# Fitting a nanobody to a nuclear transport factor 2 family protein

The site on this target, a nuclear transport factor 2 family protein from Actinomycetota, posed a problem of mixed chemistry. An aromatic pocket lay beside a hydrophobic stretch of strand, with polar and charged groups around both. A binder had to cover the greasy surfaces without leaving those polar groups cut off from water and unpaired.

The starting binder was a nanobody, and each round applied a set of mutations to the baseline, the best design up to that point. All structures and binding effects described here came from computation, not measurement.

Target sequence: MSVHDDLLELERAAWKAFSSDGDSAAAFYEQVLARHVLMLLPGGLVIDDRAQIVDSMRGAPWTSFELSNERVLQLTEGSAVGAYQATARRGKSDYTALFNSTYVREGDSWRLAVHQQTPV

Starting nanobody: QVQLVESGGGLVQAGGSLRLSCGASGTTSNIDVMGWYRQASGKQRELVASILRMPGTIYADSVKGRFTISRDNAKNTVYLQMNSLKPEDTAVYYCKAFLVRDYRGYDYWGQGTQVTVSS

The two are predicted to dock like this:
Amino acid sequence: MSVHDDLLELERAAWKAFSSDGDSAAAFYEQVLARHVLMLLPGGLVIDDRAQIVDSMRGAPWTSFELSNERVLQLTEGSAVGAYQATARRGKSDYTALFNSTYVREGDSWRLAVHQQTPV
Amino acid sequence: QVQLVESGGGLVQAGGSLRLSCGASGTTSNIDVMGWYRQASGKQRELVASILRMPGTIYADSVKGRFTISRDNAKNTVYLQMNSLKPEDTAVYYCKAFLVRDYRGYDYWGQGTQVTVSS
């Protein structure tokens, strides 16, 4: 499988976890986070603590999501960025944002090092 | 314009509880992030808790397990349940909302409500 397919498969798995329950999302991120991680979130929020990031994933599940305009930029043999737009629904409202997920190789696994959301 | 109004502050003994509320008015748009910040006398304003569209909730380490943020989307209201209060929780608590409209981000702040925890 290509790096492109690997990264997008990881991102789709994350969204499936977000659409199941908060414990599933937290468990997924517990396993996928890199040793050093940085999240840049809407409203000027920055989180770089692993436990805080995992705990933040506990929320109400999304009822549906759609990813579009997927692209992958491989920076080095061991680092790549997955980017896309997601639209997700929960209750009566939609959330649309551009997503950046930067992965690094740690051993044989891709691990999430940077996550960024830009709501639109 | 969005306006935020906090309520529920006051004086409480250590070990006690308070529930803060912040109602948002003046918008039909969904608010992307709502949260609580606090500023103790002589200190910088710090995050207490936020509730985001994604991922979910964020808490400062000092309040984990004691404080719970929640949101009523129908009322555009965010709450902070504060249990097991300590003197170091004494501060002015501010509600914050962030939303995007027409590709621009907007921050709104409430006026603040005083919480005083006596020993």

Residues are numbered sequentially along each chain, not by an antibody scheme. In the starting model, the binder's second binding loop, CDR2, placed Met54 in the pocket and Leu52 against target Leu41 and Leu45. From CDR3, Phe98 rested on target Pro42 and Gly43.

## The edges of CDR2 and CDR3

In round 1, predicted affinity after mutating threonine 57 to lysine and valine 100 to threonine improved. Binder Thr57 had shared a backbone hydrogen bond with target Ser56, which Lys57 only grazed. Thr100, similar in shape to valine but more polar, stayed on target Pro119 and let go of Val120 in this model. These thinner contacts did not explain the gain. Both mutations entered the baseline.

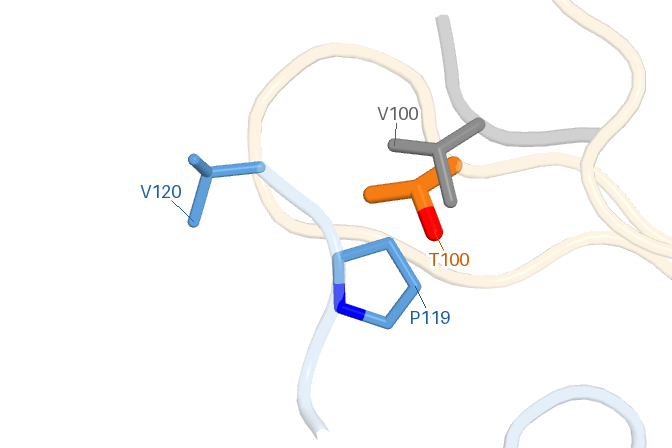
Valine 100 to threonine beside target Pro119 and Val120, with the old side chain gray, the new one orange and target residues blue. Only one of the repeated predictions is pictured each time, with dashes for its possible hydrogen bonds; some don't hold up in repeat predictions, and the text doesn't count them.

## The hydrophobic strand and the CDR1 flank

Round 2 changed leucine 52 to tryptophan and glycine 56 to serine. Versus the baseline, this variant was predicted to bind far worse. Binder Leu52 had lain against target Leu41 and Leu45, and Gly56 had bonded backbone to backbone with target Ser56. The variant could not be placed reliably. Tryptophan may have been too bulky, or the loop may have needed the backbone angles that glycine allows.

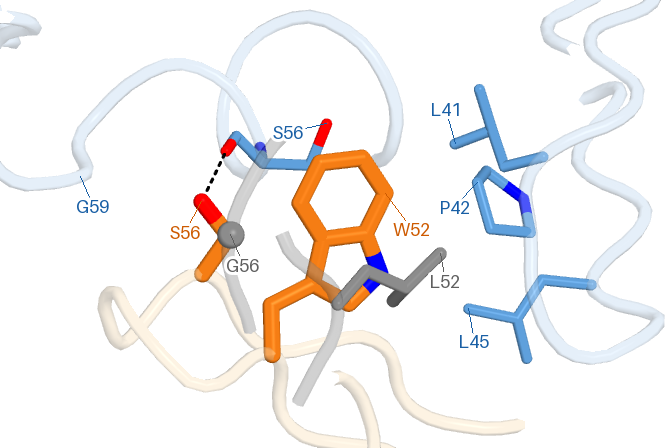
Leucine 52 to tryptophan and glycine 56 to serine, with target Leu41, Pro42, Leu45 and Ser56.

Introduced in round 3, aspartate 32 to histidine and lysine 57 to asparagine were a large setback for predicted binding. In the baseline, binder Asp32 leaned on target Pro119, while Lys57 hardly reached the target. No dependable arrangement emerged for the variant, and such modest contacts left the size of the loss unexplained.

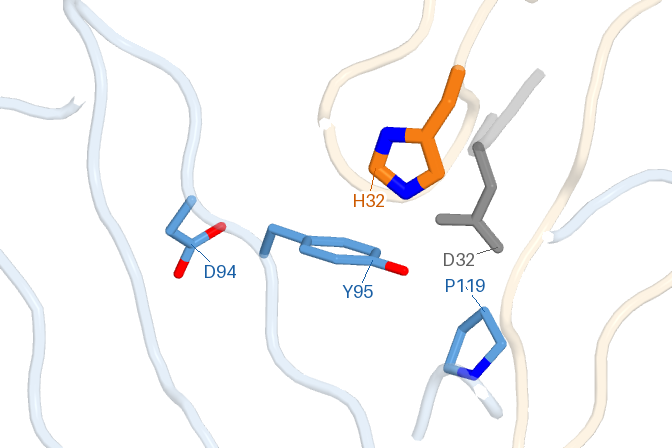
Aspartate 32 to histidine near target Asp94, Tyr95 and Pro119.

When the binder acquired aspartate 32 to valine, leucine 52 to phenylalanine and lysine 57 to asparagine in round 4, the complex was expected to be much less stable. The mutations altered the side chains facing target Pro119, Leu41 and Leu45, but the new contacts were too uncertain to read. Asn57 had now appeared in two losing variants, though never alone.

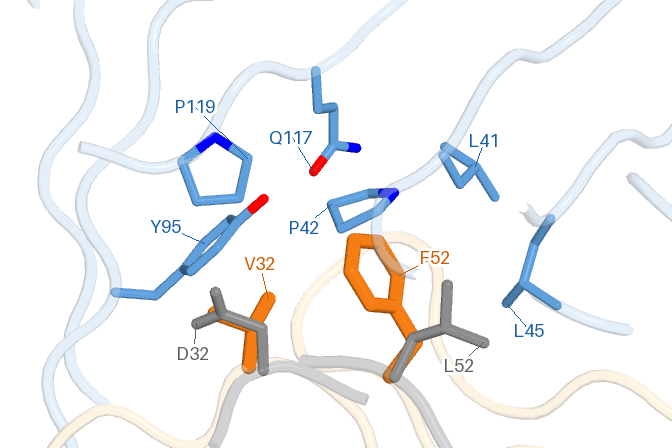
Leucine 52 to phenylalanine and aspartate 32 to valine, with target Leu41, Leu45, Tyr95 and Pro119.

Following leucine 52 to phenylalanine and tyrosine 59 to phenylalanine in round 5, modelled binding was sharply reduced. Binder Phe52 kept target Leu41 and Leu45 and added Pro42, while binder Ile58 gained a contact with target Leu45. Phe59 preserved the bond to target Gln52, which ran through the binder's backbone. The contacts did not explain the loss, a reminder that touching more of a target need not mean fitting it better.

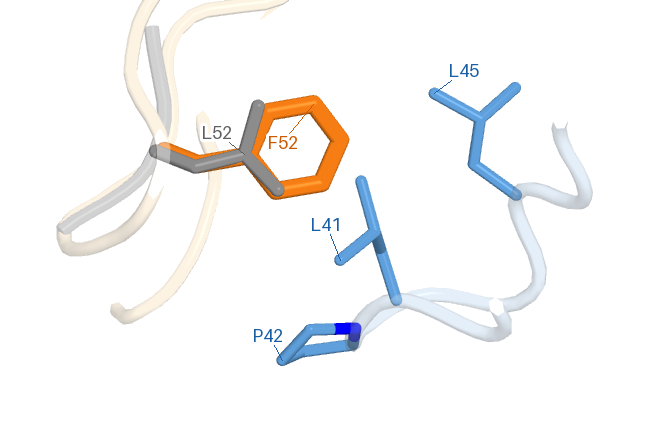
Leucine 52 to phenylalanine against target Leu41, Pro42 and Leu45.

## The aromatic pocket and its neighbors

In round 6, computed affinity after mutating methionine 54 to phenylalanine and tyrosine 103 to arginine improved. Like methionine, binder Phe54 touched target Phe18, Tyr95, Phe99 and Gln117 and made a backbone hydrogen bond to Gln117. It gave up target Trp15 but reached Met57 and Trp62. Arg103 only brushed target Val120, where tyrosine had rested. A rigid ring plausibly suited the aromatic pocket, although the two effects could not be separated. Both mutations were carried forward.

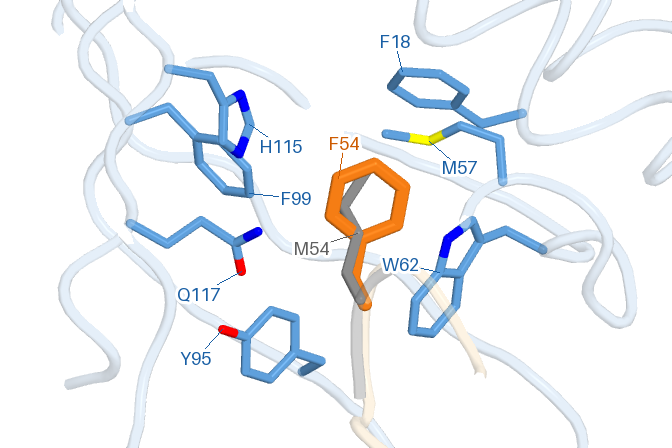
Methionine 54 to phenylalanine among target Phe18, Met57, Trp62, Tyr95, Phe99 and Gln117.

Round 7 combined leucine 52 to tyrosine with phenylalanine 98 to methionine. Against the new baseline, the pair was predicted to bind far worse. Both original residues had covered the target surface from Leu41 to Leu45, and the variant found no convincing position. Every aromatic tried at binder position 52 had accompanied a large loss, suggesting that leucine's smaller, branched shape fitted better.

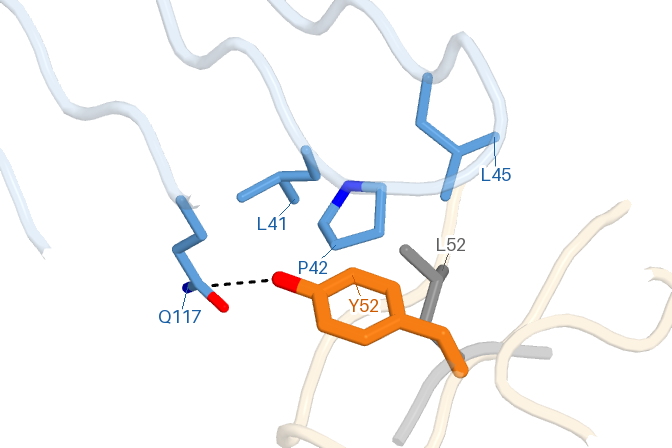
Leucine 52 to tyrosine near target Leu41, Pro42, Leu45 and Gln117.

Brought into the binder in round 8, arginine 53 to tyrosine and phenylalanine 98 to leucine were a major setback for computed binding. Tyr53 kept the backbone bond to target Arg90 and the contact with Tyr95, but lacked arginine's hydrogen bonds to target Ser93 and the Asp94 backbone. Leu98 still covered target Pro42 and Gly43. Binder Thr100, which touched target Val120 in this baseline, lost that contact. Either a stiff ring at the pocket's rim or a smaller residue at position 98 could have been responsible.

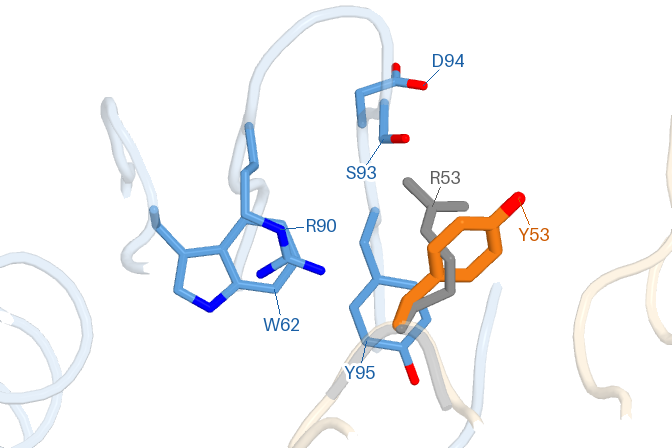
Arginine 53 to tyrosine beside target Arg90, Ser93, Asp94 and Tyr95.

With arginine 53 to proline and phenylalanine 54 to leucine in round 9, the complex was expected to be about as stable as before. Binder Pro53 lost arginine's hydrogen bonds and lay against target Trp62 and Tyr95. Leu54 occupied the pocket, touching target Trp15, Phe18, Phe99 and Gln117. Arginine's bonds therefore seemed replaceable, which weakened them as an explanation for round 8. The baseline stayed as it was.

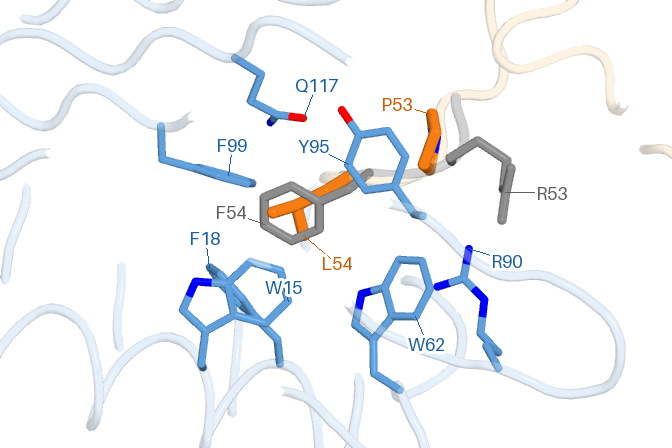
Phenylalanine 54 to leucine and arginine 53 to proline, with target Trp15, Phe18, Trp62 and Tyr95.

Following phenylalanine 54 to leucine and threonine 100 to valine in round 10, predicted binding was essentially unaltered. Binder Leu54 again traded target Met57, Trp62 and Tyr95 for Trp15 and kept its backbone bond to Gln117. Val100 touched target Pro119 and Val120, as threonine had. The pocket appeared to accept more than one hydrophobic shape. Neither mutation was kept.

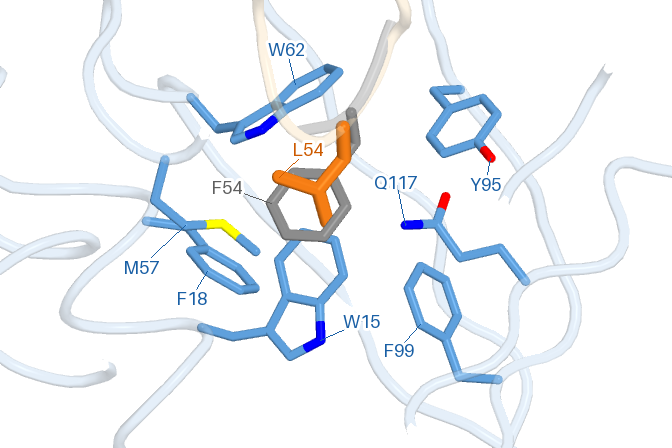
Phenylalanine 54 to leucine among target Trp15, Phe18, Met57, Trp62, Tyr95 and Phe99.

## Along the CDR2 loop

In round 11, modelled affinity after mutating isoleucine 58 to serine and arginine 103 to leucine fell steeply. Binder Ile58 had rested on target Ile47, whereas Arg103 scarcely met the target. The variant gave no trustworthy structure, but a small polar serine would probably have left that hydrophobic patch poorly covered.

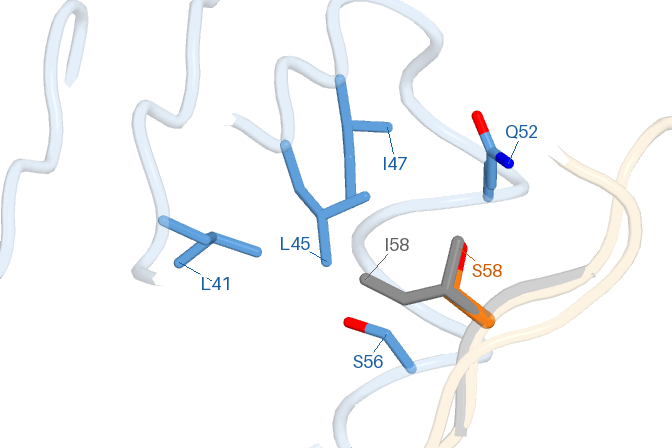
Isoleucine 58 to serine, laid onto the earlier design's pose, with target Leu45, Ile47, Gln52 and Ser56.

Round 12 changed phenylalanine 54 to tyrosine, glycine 56 to proline and arginine 103 to serine. Compared with the baseline, this design was computed to bind far worse, and its placement was uncertain. Tyrosine would have brought a hydroxyl into a largely nonpolar pocket. Proline, which restricts the backbone and lacks an amide hydrogen, might have disrupted glycine's bond with target Ser56.

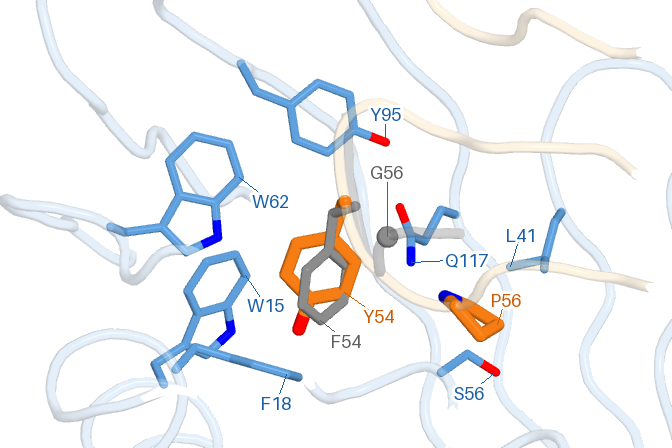
Phenylalanine 54 to tyrosine and glycine 56 to proline, with target Trp15, Phe18, Ser56 and Trp62.

## The polar rim

Introduced in round 13, arginine 53 to tyrosine and phenylalanine 98 to threonine were a setback for predicted binding. Binder Tyr53 touched target Tyr95 without any of arginine's hydrogen bonds, and the small Thr98 held target Gly43 but lost Pro42. Binder Phe54 reached target His115, yet Gly56 lost its bond to target Ser56 and Thr100 left target Val120. The interface seemed to have loosened beyond the mutated sites.

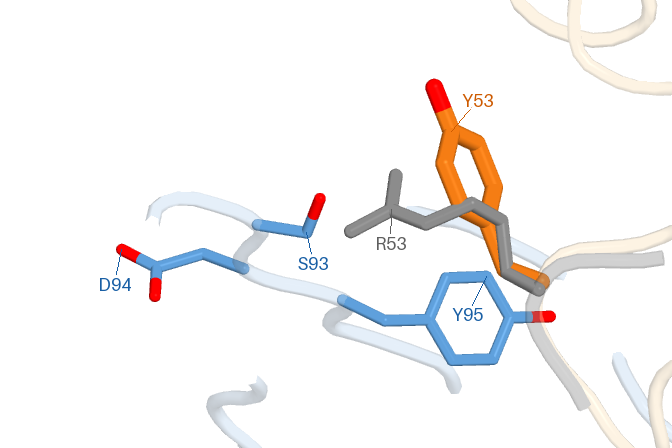
Arginine 53 to tyrosine near target Ser93, Asp94 and Tyr95.

Once the binder took on serine 50 to leucine and arginine 53 to tryptophan in round 14, the complex was predicted to be far less stable. Leu50 pressed on target Leu45, which serine had only skimmed, but binder Leu47 lost its own contact there. Trp53 gained target Trp62 while losing the bonds to Ser93 and Asp94, and binder Phe54 exchanged target Met57 for His115. The larger side chains may have won their contacts by displacing their neighbors.

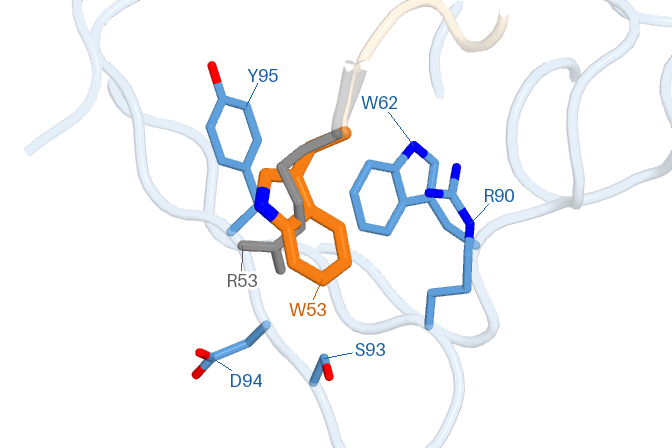
Arginine 53 to tryptophan with target Trp62, Arg90, Ser93, Asp94 and Tyr95.

Following serine 29 to aspartate, aspartate 32 to asparagine and arginine 53 to glutamine in round 15, computed binding was enhanced. Binder Gln53 kept the backbone bond to target Arg90 and the contact with Tyr95, while dropping the bonds to Ser93 and Asp94. Position 29 made no lasting contact before or after, Asn32 sat more loosely by target Pro119, and binder Phe54 gained target Trp15. Removing a positive charge near target Arg90 may have helped, but the other neutral residues tried there had brought no gain, so glutamine's slim shape or the accompanying mutations probably mattered. All three joined the baseline.

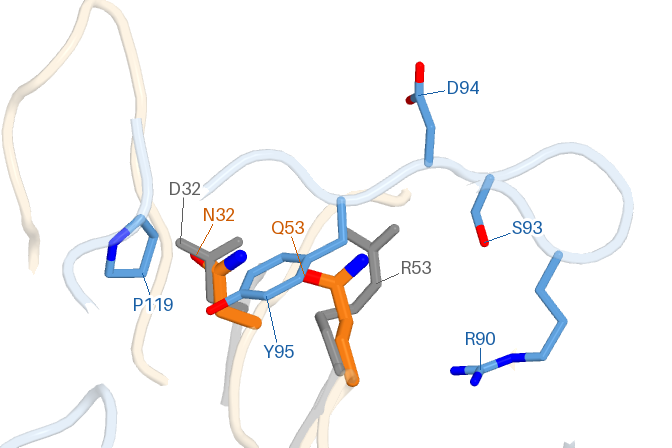
Arginine 53 to glutamine and aspartate 32 to asparagine, with target Arg90, Ser93, Asp94, Tyr95 and Pro119.

## Between the strand and the helix

In round 16, predicted affinity after mutating valine 33 to tyrosine, glycine 56 to arginine and isoleucine 58 to leucine was greatly reduced. Binder Tyr33 met target Leu45 instead of Pro42, and Leu58 kept target Ile47 but swapped Gln52 for Ser56. Arg56 preserved glycine's backbone bond while placing a positive charge near target Arg90, a possible source of repulsion.

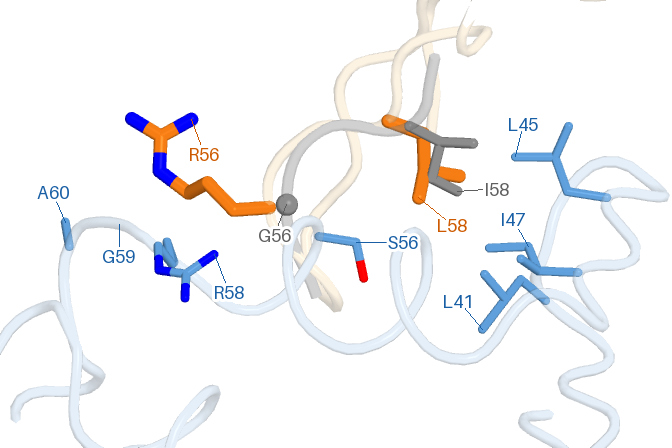
Isoleucine 58 to leucine and glycine 56 to arginine, with target Leu45, Ile47, Ser56 and Arg58.

Round 17 changed asparagine 30 to aspartate, proline 55 to glutamate and tyrosine 59 to leucine. Versus the baseline, the variant was expected to bind much worse. Binder position 30 stayed peripheral, and Leu59 kept the backbone bond to target Gln52. Glu55 retained proline's contacts with target Leu41, Ser56 and Met57 and bonded to Gln117, while binder Phe54 lost its own bond to that glutamine and its contact with target Met57. Partly burying a charge may have cost more than the new bond returned.

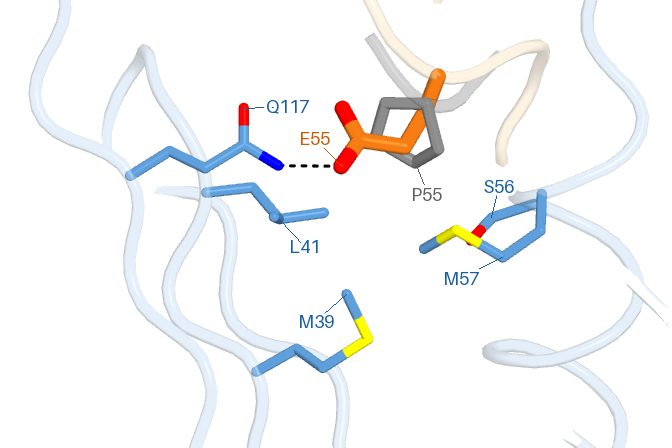
Proline 55 to glutamate among target Met39, Leu41, Ser56, Met57 and Gln117.

Placed in the binder in round 18, leucine 52 to glutamate and phenylalanine 98 to leucine were a severe setback for modelled binding. No reliable complex emerged. A carboxylate was probably a poor partner for target Leu41 and Leu45, though the loss of the ring over target Pro42 could also have contributed.

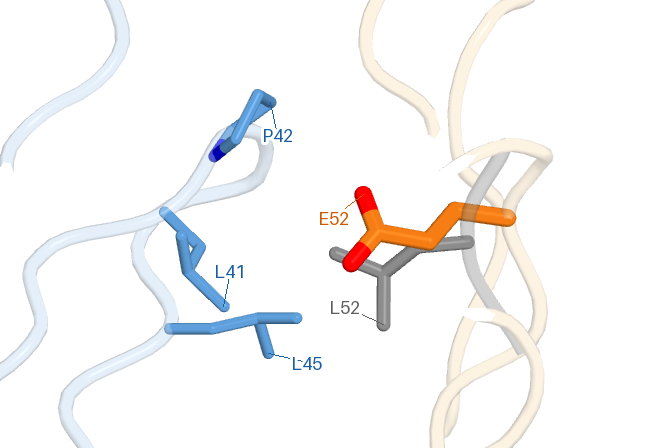
Leucine 52 to glutamate beside target Leu41, Pro42 and Leu45.

With asparagine 32 to tyrosine, proline 55 to threonine and tyrosine 59 to arginine in round 19, the complex was predicted to be much less stable. Its geometry was too doubtful to yield new contacts. Binder Pro55 had nestled against target Leu41, Ser56 and Met57, and its ring may have held the loop in shape. Both variants lacking it had also lost binder Tyr59, however, so the cause remained open.

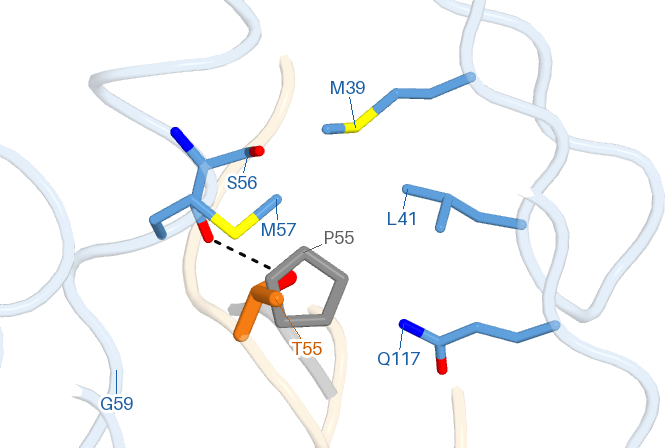
Proline 55 to threonine with target Met39, Leu41, Ser56, Met57 and Gln117.

## The interface as a whole

The best design was the one from round 15, predicted to bind far better than the starting nanobody. Its new residues were Asp29, Asn32, Gln53, Phe54, Lys57, Thr100 and Arg103.

Final nanobody: QVQLVESGGGLVQAGGSLRLSCGASGTTDNINVMGWYRQASGKQRELVASILQFPGKIYADSVKGRFTISRDNAKNTVYLQMNSLKPEDTAVYYCKAFLTRDRRGYDYWGQGTQVTVSS

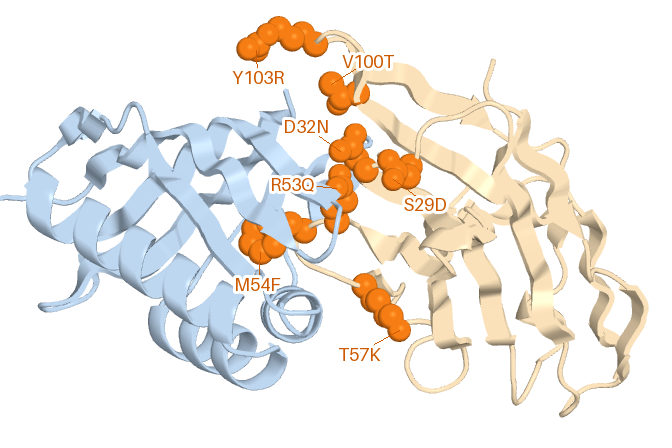
The whole final complex, with the target pale blue, the binder pale orange and side chains that differ from the start as orange spheres.

Because mutations always came in groups, the preferences of single positions remained inferences. The predictions favored an interface carried by the binder's CDR2, with a hydrophobic residue at position 54 filling the aromatic pocket and bonding through its backbone to target Gln117. Phenylalanine served there, and leucine appeared comparable. At binder position 53, on the rim, they favored glutamine and tolerated arginine or proline.

Around the pocket, the predictions favored keeping the binder's Leu52 on target Leu41 and Leu45, its Ile58 on target Ile47, and its Val33 and Phe98 on target Pro42. The favored designs also retained binder Pro55, Gly56 and Tyr59 along the target's helix. Binder Lys64, paired with target Asp55, and binder Lys96, bonded to the backbone of target Gly43, supplied polar contacts that were never tested by mutation.

The changes to avoid, by these predictions, were aromatic rings at binder positions 52 and 53, charged or polar groups facing the target's hydrophobic surfaces, added positive charge near target Arg90, and replacements for the proline and glycine in CDR2.